User: How can an antibody grip a site that mixes β-strand backbone, small polar side chains, aromatic rings and acidic helix residues? The target is the ribonuclease P protein component from unclassified Gammaproteobacteria, and the binder is an Fv.

Target: MGKELTLSKNLRRKKLTKEMFGWSVFSVTSEVSVFFNTNNDNKNSILVSIPKKAVKEAHKRNLLRRKTKEVFRLNAKREKTIDYLVRFNKFAEGFEGSLEDFFKNV

Starting design: VH: QVQLQESGPGLVAPSQSLSITCTVSGFSLTRYQVNWVRQPPGKGLEWLGMIELNGYTEYNSALKSRLSISKDNSKSQVFLKMNSLHTDDTARYYCARVEYGYLAYWGQGTTLTVSS VL: DIVLTQSPASLSASVGETVTITCRASGNLRLNVAWYQQKQGKSPQLLVYSASNLADGVPSRFSGSGSGTQYSLKINSLQPEDFGSYYCQHNYYNYWTFGGGTKLEIK

Modelled complex:
């Protein structure tokens, strides 16, 4: 737990703040936008924001979070040091390819 | 209240350097990015560059070799510097703050004239 | 780099008319388009973001539309305060591009 706890502390955890909406943005689809900002933490991070008003059912929100984090894990370039906020305004299907393209081109 | 105000030298000779200051209030430069835009007399808007919260910068590729953007978070100031001025750099220079990914708050601008 | 071409470059119209300004892009903008109004002697003001969303305080006679490579700003029933210049703008991964502008003048 010592070395593994240290590695876990290196993982950056973020809460949604209104200042994140002052970052650069790119609309991936009409349902999905990515706010992003370069950081000094030597690694990428991701926060997924899915308001209950946008997607009421918890299992659908968890599905979107899981899909989004998987696209991030597979496609965000390791040499990048960017904080990402991926925000859904409603339930979305078929967004993964467009989100993959975003991570490959940012 | 969110406010941005540009100040600069007004008149500069060709081949000299420009330094314009954007002073902000009502928000922190540690939390919001700022963009620079210019407008030559009677012409359109031209994006110059931006500075992110952590100081990372991006520039208009056509002007990149002559531009430098920096800031002082404690003084709430963003700086635009441009080298090797020519008369085509005569313009009104604006700073603007991003909100939801777009330029929602603008300063009033400051005019730079580059003339012999 | 994405190139934005606005048309027309200038336009004369009377109060009460409806006008449409077009922004054409060299690549797919995926609705990442904003429109700005600049009245004479003033700073630009955000009108429309994300292709079709009105910024706060913008009258409903303004509307934005489009997809892919072509976007439009429509102004219904022109008012005296609507005359000025209009710019489309695209943000592509921290790189910002403005269209050349459209000057809207009183006929």
């Amino acid at each position: 737990m010592g070395k593994e706890l240290t590695l876990s502390k290196n993982l950056r955890r973020k809460k949604l703040t209104k200042e994140m909406f002052g970052w650069s943005v790119f609309s991936v689809t009409s349902e999905v936008s990515v706010f992003f900002n370069t950081n000094n933490d030597n690694k990428n991070s991701i926060l997924v924001s899915i308001p209950k008003k946008a997607v009421k059912e918890a299992h659908k929100r968890n599905l979107l979070r899981r899909k989004t984090k998987e696209v991030f894990r597979l496609n965000a370039k390791r040499e990048k040091t960017i904080d990402y906020l991926v925000r859904f305004n409603k339930f979305a299907e078929g967004f993964e390819g467009s989100l993959e393209d975003f991570f490959k081109n940012v | 209240q969110v406010q941005l105000q540009e100040s600069g030298p007004g008149l500069v000779a060709p081949s000299q350097s420009l330094s314009i200051t954007c002073t902000v209030s009502g928000f922190s430069l540690t939390r919001y990015q700022v963009n620079w835009v210019r407008q030559p007399p009677g012409k359109g808007l031209e994006w110059l560059g931006m500075i992110e919260l952590n100081g990372y910068t991006e520039y208009n590729s056509a002007l990149k070799s002559r531009l430098s953007i920096s800031k002082d978070n404690s003084k709430s100031q963003v700086f635009l510097k441009m080298n090797s001025l020519h008369t085509d750099d005569t313009a009104r220079y604006y700073c603007a703050r991003v909100e939801y990914g777009y330029l929602a708050y603008w300063g009033q601008g400051t005019t730079l004239t580059v003339s012999s | 780099d994405i190139v934005l071409t606005q048309s027309p470059a200038s336009l004369s119209a009377s109060v009460g008319e409806t006008v449409t300004i077009t922004c054409r892009a060299s690549g797919n903008l995926r609705l990442n388009v904003a429109w700005y109004q600049q009245k004479q002697g003033k700073s630009p003001q955000l009108l429309v973001y994300s292709a079709s969303n009105l910024a706060d305080g913008v009258p409903s006679r303004f509307s934005g539309s489009g997809s892919g490579t072509q976007y439009s700003l429509k102004i219904n029933s022109l008012q005296p305060e609507d005359f000025g210049s209009y710019y489309c703008q695209h943000n592509y991964y921290n790189y910002w591009t403005f269209g050349g502008g459209t000057k809207l003048e009183i006929k």

Expert: It has to cover nonpolar surface while finding partners for the polar groups it takes out of water. All structures and binding effects here are computed predictions, not measurements. HC and LC mark the binder's heavy and light chains, and numbering is sequential along each chain.

User: Is the HC N54S variant a stronger binder than the starting design?

Expert: Yes, it is predicted to be stronger, and it becomes the working design. In CDR-H2, serine keeps the hydrogen bond to the target's T38 backbone, touches N39 and bonds with N40 through backbone, while HC L53 loses target W23. The shorter side chain may fit this strand-to-loop junction better.

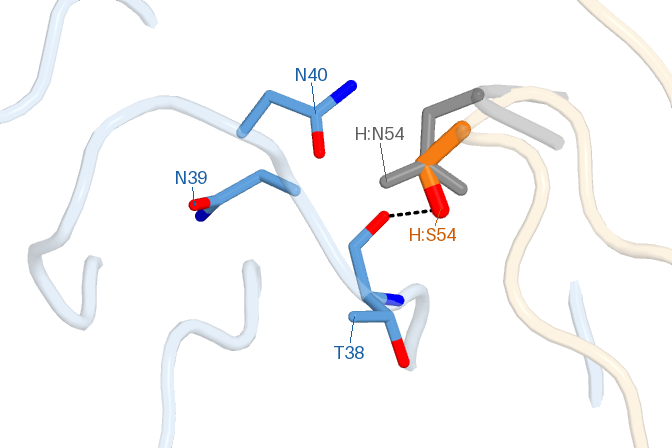
HC N54S, with the old side chain gray, the new one orange and target T38, N39 and N40 blue. Here and below, any dashes link polar atoms that lie close in one sampled model; only those that persist from model to model count as bonds in the text.

User: How does HC Y56N affect recognition of the target?

Expert: Predicted recognition looks essentially the same, so tyrosine stays. Both residues rest against target T38, a contact that apparently needs no ring.

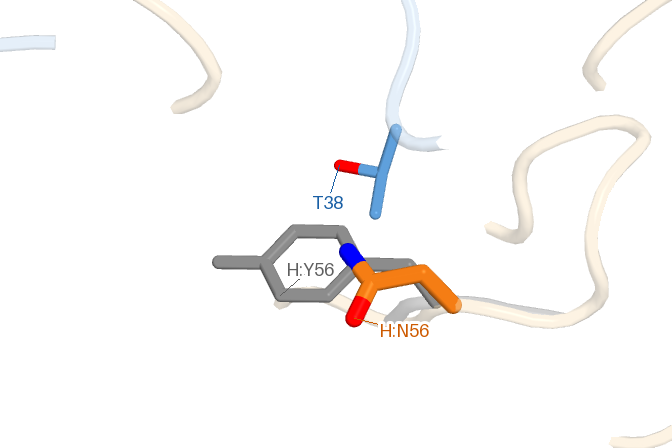
HC Y56N beside target T38.

User: With HC R31N, would the binder hold on more firmly?

Expert: No, the modelled hold is about as firm, and arginine stays. This CDR-H1 position still touches target E19 but loses its salt bridge there, as LC R30 does with target D101. Neither charge pair seems essential.

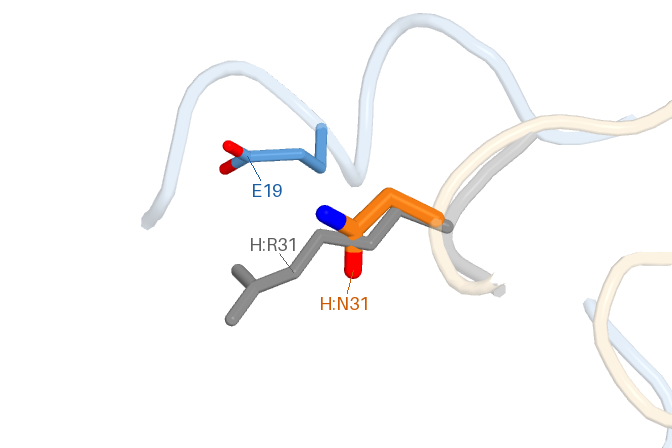
HC R31N beside target E19.

User: Does HC R31Q make the binder less effective?

Expert: Yes, it is predicted to be less effective and is dropped. Glutamine touches target E19 without the salt bridge, and LC Y93 loses target F36. Asparagine gives up the same bridge harmlessly, so that loss alone cannot explain the result.

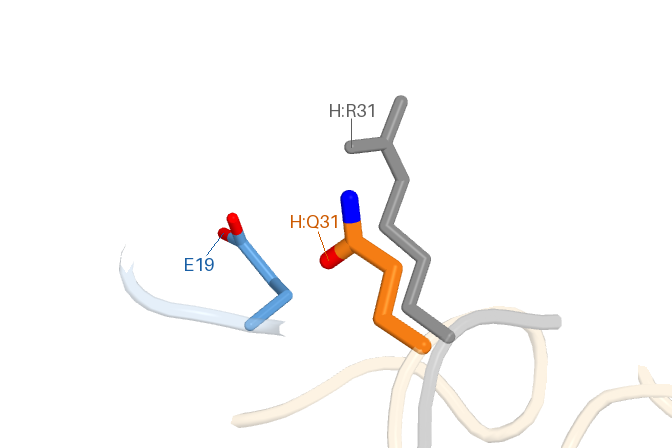
HC R31Q beside target E19.

User: Is the HC E52H variant a stronger binder than the working design?

Expert: No, it is predicted to be far weaker, so glutamate stays. In CDR-H2, it hydrogen-bonds to both the backbone and side chain of target T38. A histidine ring probably cannot reproduce that pairing, though the variant has no reliable bound structure to inspect.

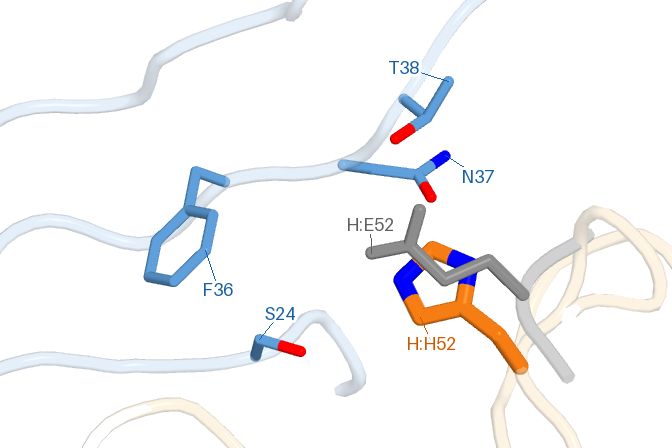
HC E52H with target S24, F36, N37 and T38.

User: What does HC V98D do to recognition?

Expert: Computed recognition is about the same, and valine stays. Valine in CDR-H3 lies against target G22, whereas aspartate finds no steady partner. HC Q33 gains target W23 and a bond to the S24 backbone, HC L53 moves from target N37 to G22, and HC Y32 loses target E19 and G22. These shifts may cancel out.

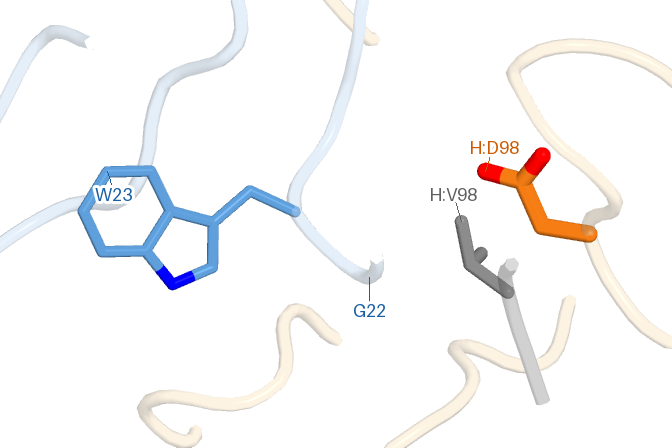
HC V98D with target G22 and W23.

User: Would HC S54D give a firmer hold?

Expert: No, the predicted hold is far less firm, so serine remains. No dependable bound arrangement emerges to compare with serine's contacts at target T38, N39 and N40. Since the similarly sized asparagine is accommodated, the likely trouble is negative charge near the target's backbone.

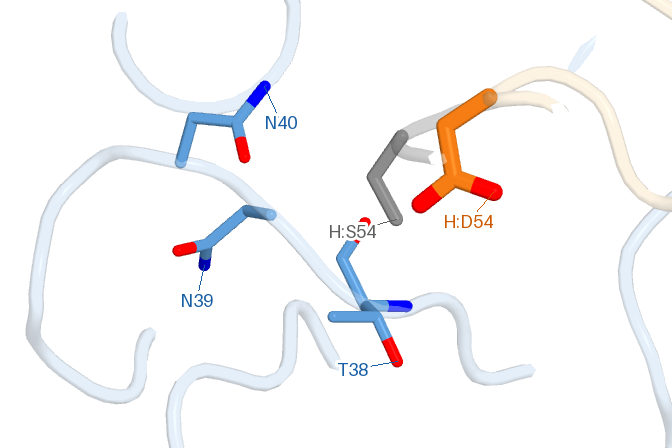
HC S54D with target T38, N39 and N40.

User: Does HC R31S render the binder less effective?

Expert: No, it is expected to be equally effective, and the working design stands. Serine touches target E19 without a salt bridge, again suggesting that arginine's charge adds little.

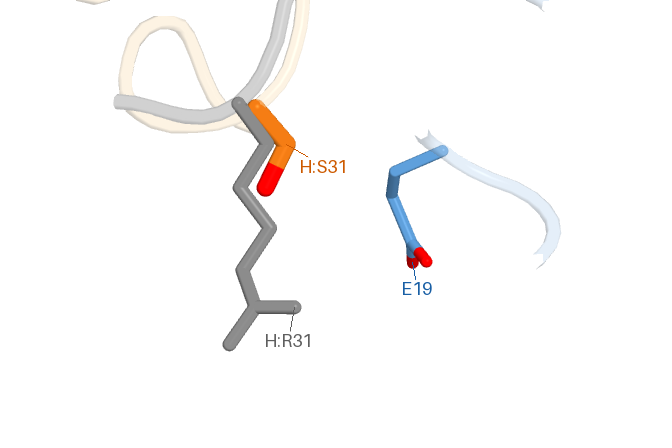
HC R31S beside target E19.

User: Does the HC E99Y variant bind more strongly?

Expert: No, predicted binding is equivalent, so glutamate stays. It only grazes target F21 from CDR-H3, while tyrosine settles against that ring. The added contact brings no evident benefit.

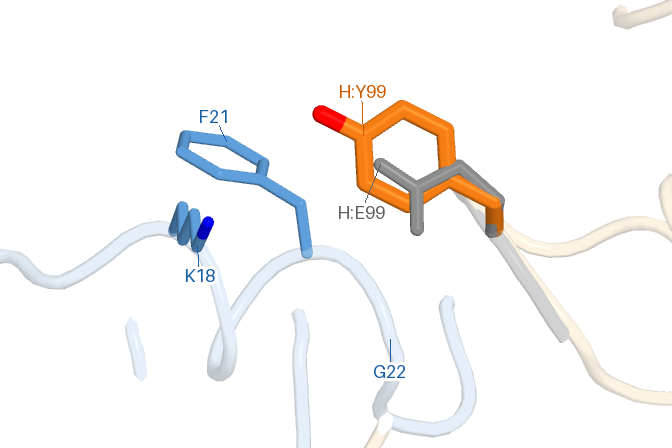
HC E99Y with target K18, F21 and G22.

User: What is the effect of LC R30I on recognition?

Expert: Predicted recognition improves, and the replacement joins the working design. Arginine in CDR-L1 lies against target F26 and forms a salt bridge with D101, whereas isoleucine meets target T29. HC Y56 also gains packing and a hydrogen bond with target K80. A compact nonpolar side chain may suit this strand, though the distant gain could contribute too.

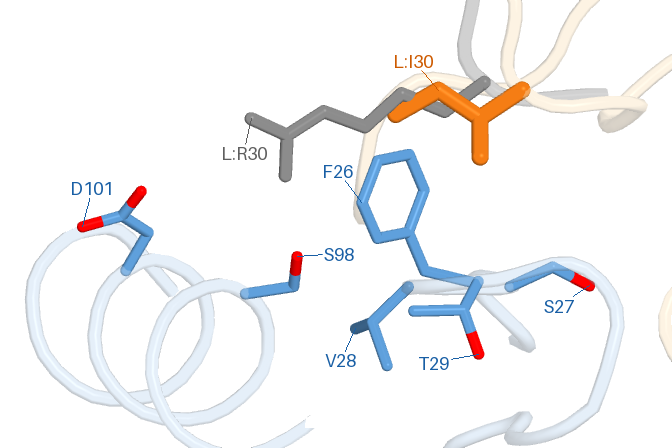
LC R30I with target F26, V28, T29 and D101.

User: With LC I30M, would the binder hold on more firmly?

Expert: No, less firmly in the prediction, so isoleucine stays. Methionine gives up target T29 and only brushes S27 and V28, while LC Y92 loses target F26. Nonpolar character alone seems insufficient, and isoleucine's branched shape may matter.

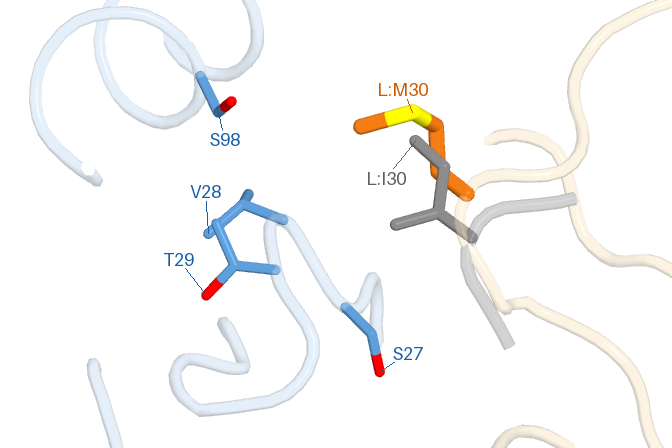
LC I30M with target S27, V28 and T29.

User: Does HC V98P make binding less effective?

Expert: No, it is modelled as equally effective, and valine remains. Proline keeps only a faint touch on target G22. Together with the aspartate step, this suggests that valine's contact there is dispensable.

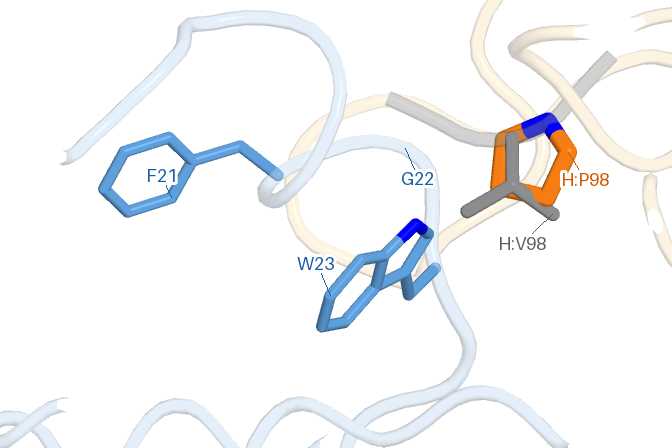
HC V98P with target F21, G22 and W23.

User: Is HC R31S stronger than the working design now that LC I30 is present?

Expert: No, predicted binding is equivalent, and arginine stays. Here even arginine touches target E19 without a salt bridge, and serine does likewise. HC E52 loses contact with target N37 at no apparent cost.

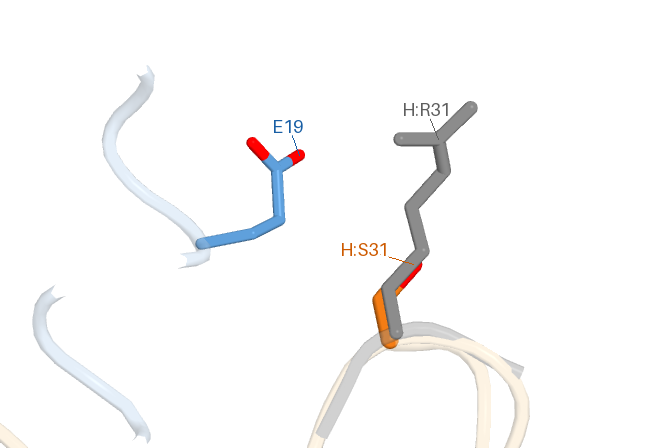
HC R31S next to target E19.

User: How does LC Y93M change recognition?

Expert: Modelled recognition looks essentially the same, so tyrosine stays. From CDR-L3, both side chains nestle against target F26, F102, N105 and V106. This largely hydrophobic patch seems to accept nonpolar bulk with or without a ring.

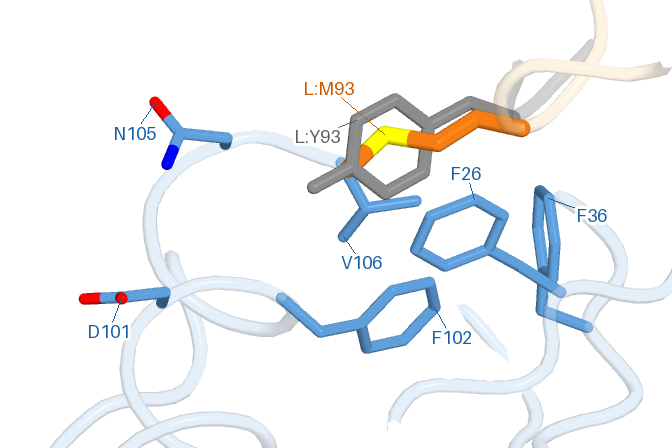
LC Y93M with target F26, F102, N105 and V106.

User: Would LC Y93K tighten the hold?

Expert: No, the predicted hold is less firm, and lysine is dropped. It trades tyrosine's packing for contact with target F36 and a hydrogen bond to the N105 backbone. HC S54 also loses its bond to target N40, and HC Y56 loses target K80. A charged tip probably suits the hydrophobic patch poorly.

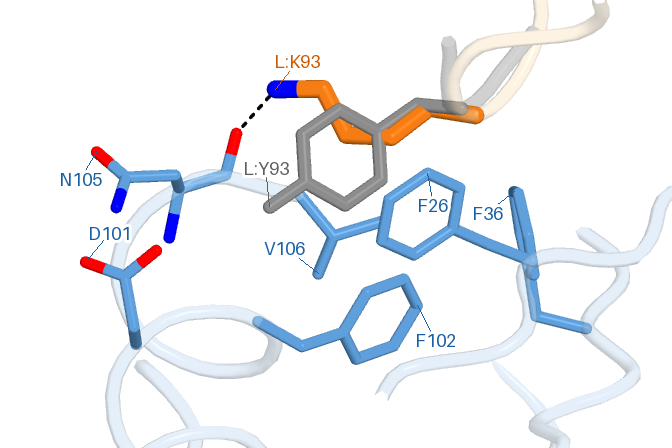
LC Y93K with target F26, F36, F102, N105 and V106.

User: Does HC L53T render the binder less effective?

Expert: No, it is predicted to be more effective, and it enters the working design. Leucine in CDR-H2 merely leans on target N37, whereas threonine hydrogen-bonds to it. A small hydroxyl-bearing residue is plausibly a better partner for that polar amide.

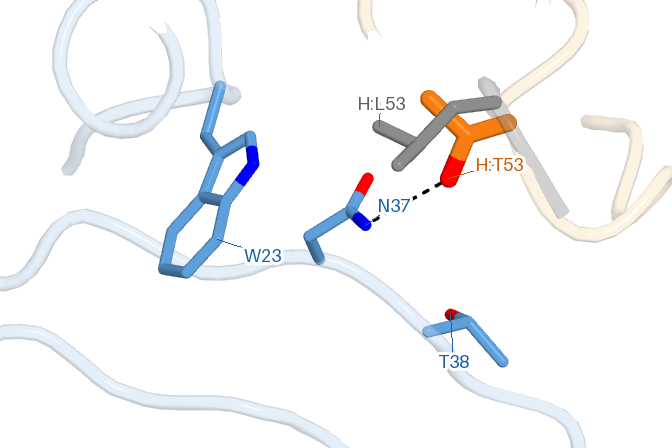
HC L53T with target W23, N37 and T38.

User: Is the HC Q33N variant a stronger binder?

Expert: No, computed binding is equivalent, so glutamine stays. The shorter CDR-H1 amide bonds to target N37 instead of S24. HC E52 loses packing with target T38, HC S54 its bond to that residue's backbone, and LC N94 its bond to target S24. The network seems to rearrange without net gain.

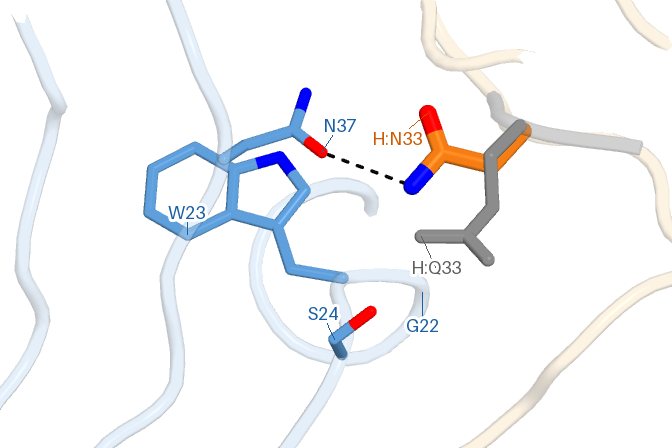
HC Q33N with target S24 and N37.

User: Which design is best overall?

Expert: The one carrying HC N54S, LC R30I and HC L53T. It is predicted to bind far better than the starting design, with a confidently modelled interface.

Final design: VH: QVQLQESGPGLVAPSQSLSITCTVSGFSLTRYQVNWVRQPPGKGLEWLGMIETSGYTEYNSALKSRLSISKDNSKSQVFLKMNSLHTDDTARYYCARVEYGYLAYWGQGTTLTVSS VL: DIVLTQSPASLSASVGETVTITCRASGNLILNVAWYQQKQGKSPQLLVYSASNLADGVPSRFSGSGSGTQYSLKINSLQPEDFGSYYCQHNYYNYWTFGGGTKLEIK

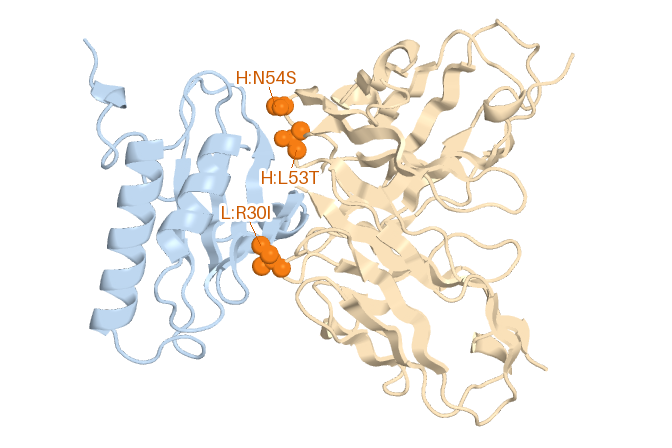
The final complex, with the target pale blue, the binder pale orange and side chains that differ from the start as orange spheres.

User: What does this target want from a binder?

Expert: The predictions favor a polar CDR-H2 against target N37 to N40: glutamate at HC 52 for its paired hydrogen bonds, and small, neutral hydroxyl residues at HC 53 and 54. They also favor branched, nonpolar isoleucine at LC 30 against target V28 and T29, and tyrosine or methionine at LC 93 against target F26, F102 and V106.

HC Y100, LC N91 and LC N32 bond to the target's backbone at F21, V25 and S27 respectively, though no step tests them. HC 33, 56, 98 and 99 tolerate the replacements tried, and the salt bridges to target E19 and D101 appear optional.

The predictions argue most strongly against histidine at HC 52 and aspartate at HC 54, and also against lysine at LC 93, methionine at LC 30 and glutamine at HC 31.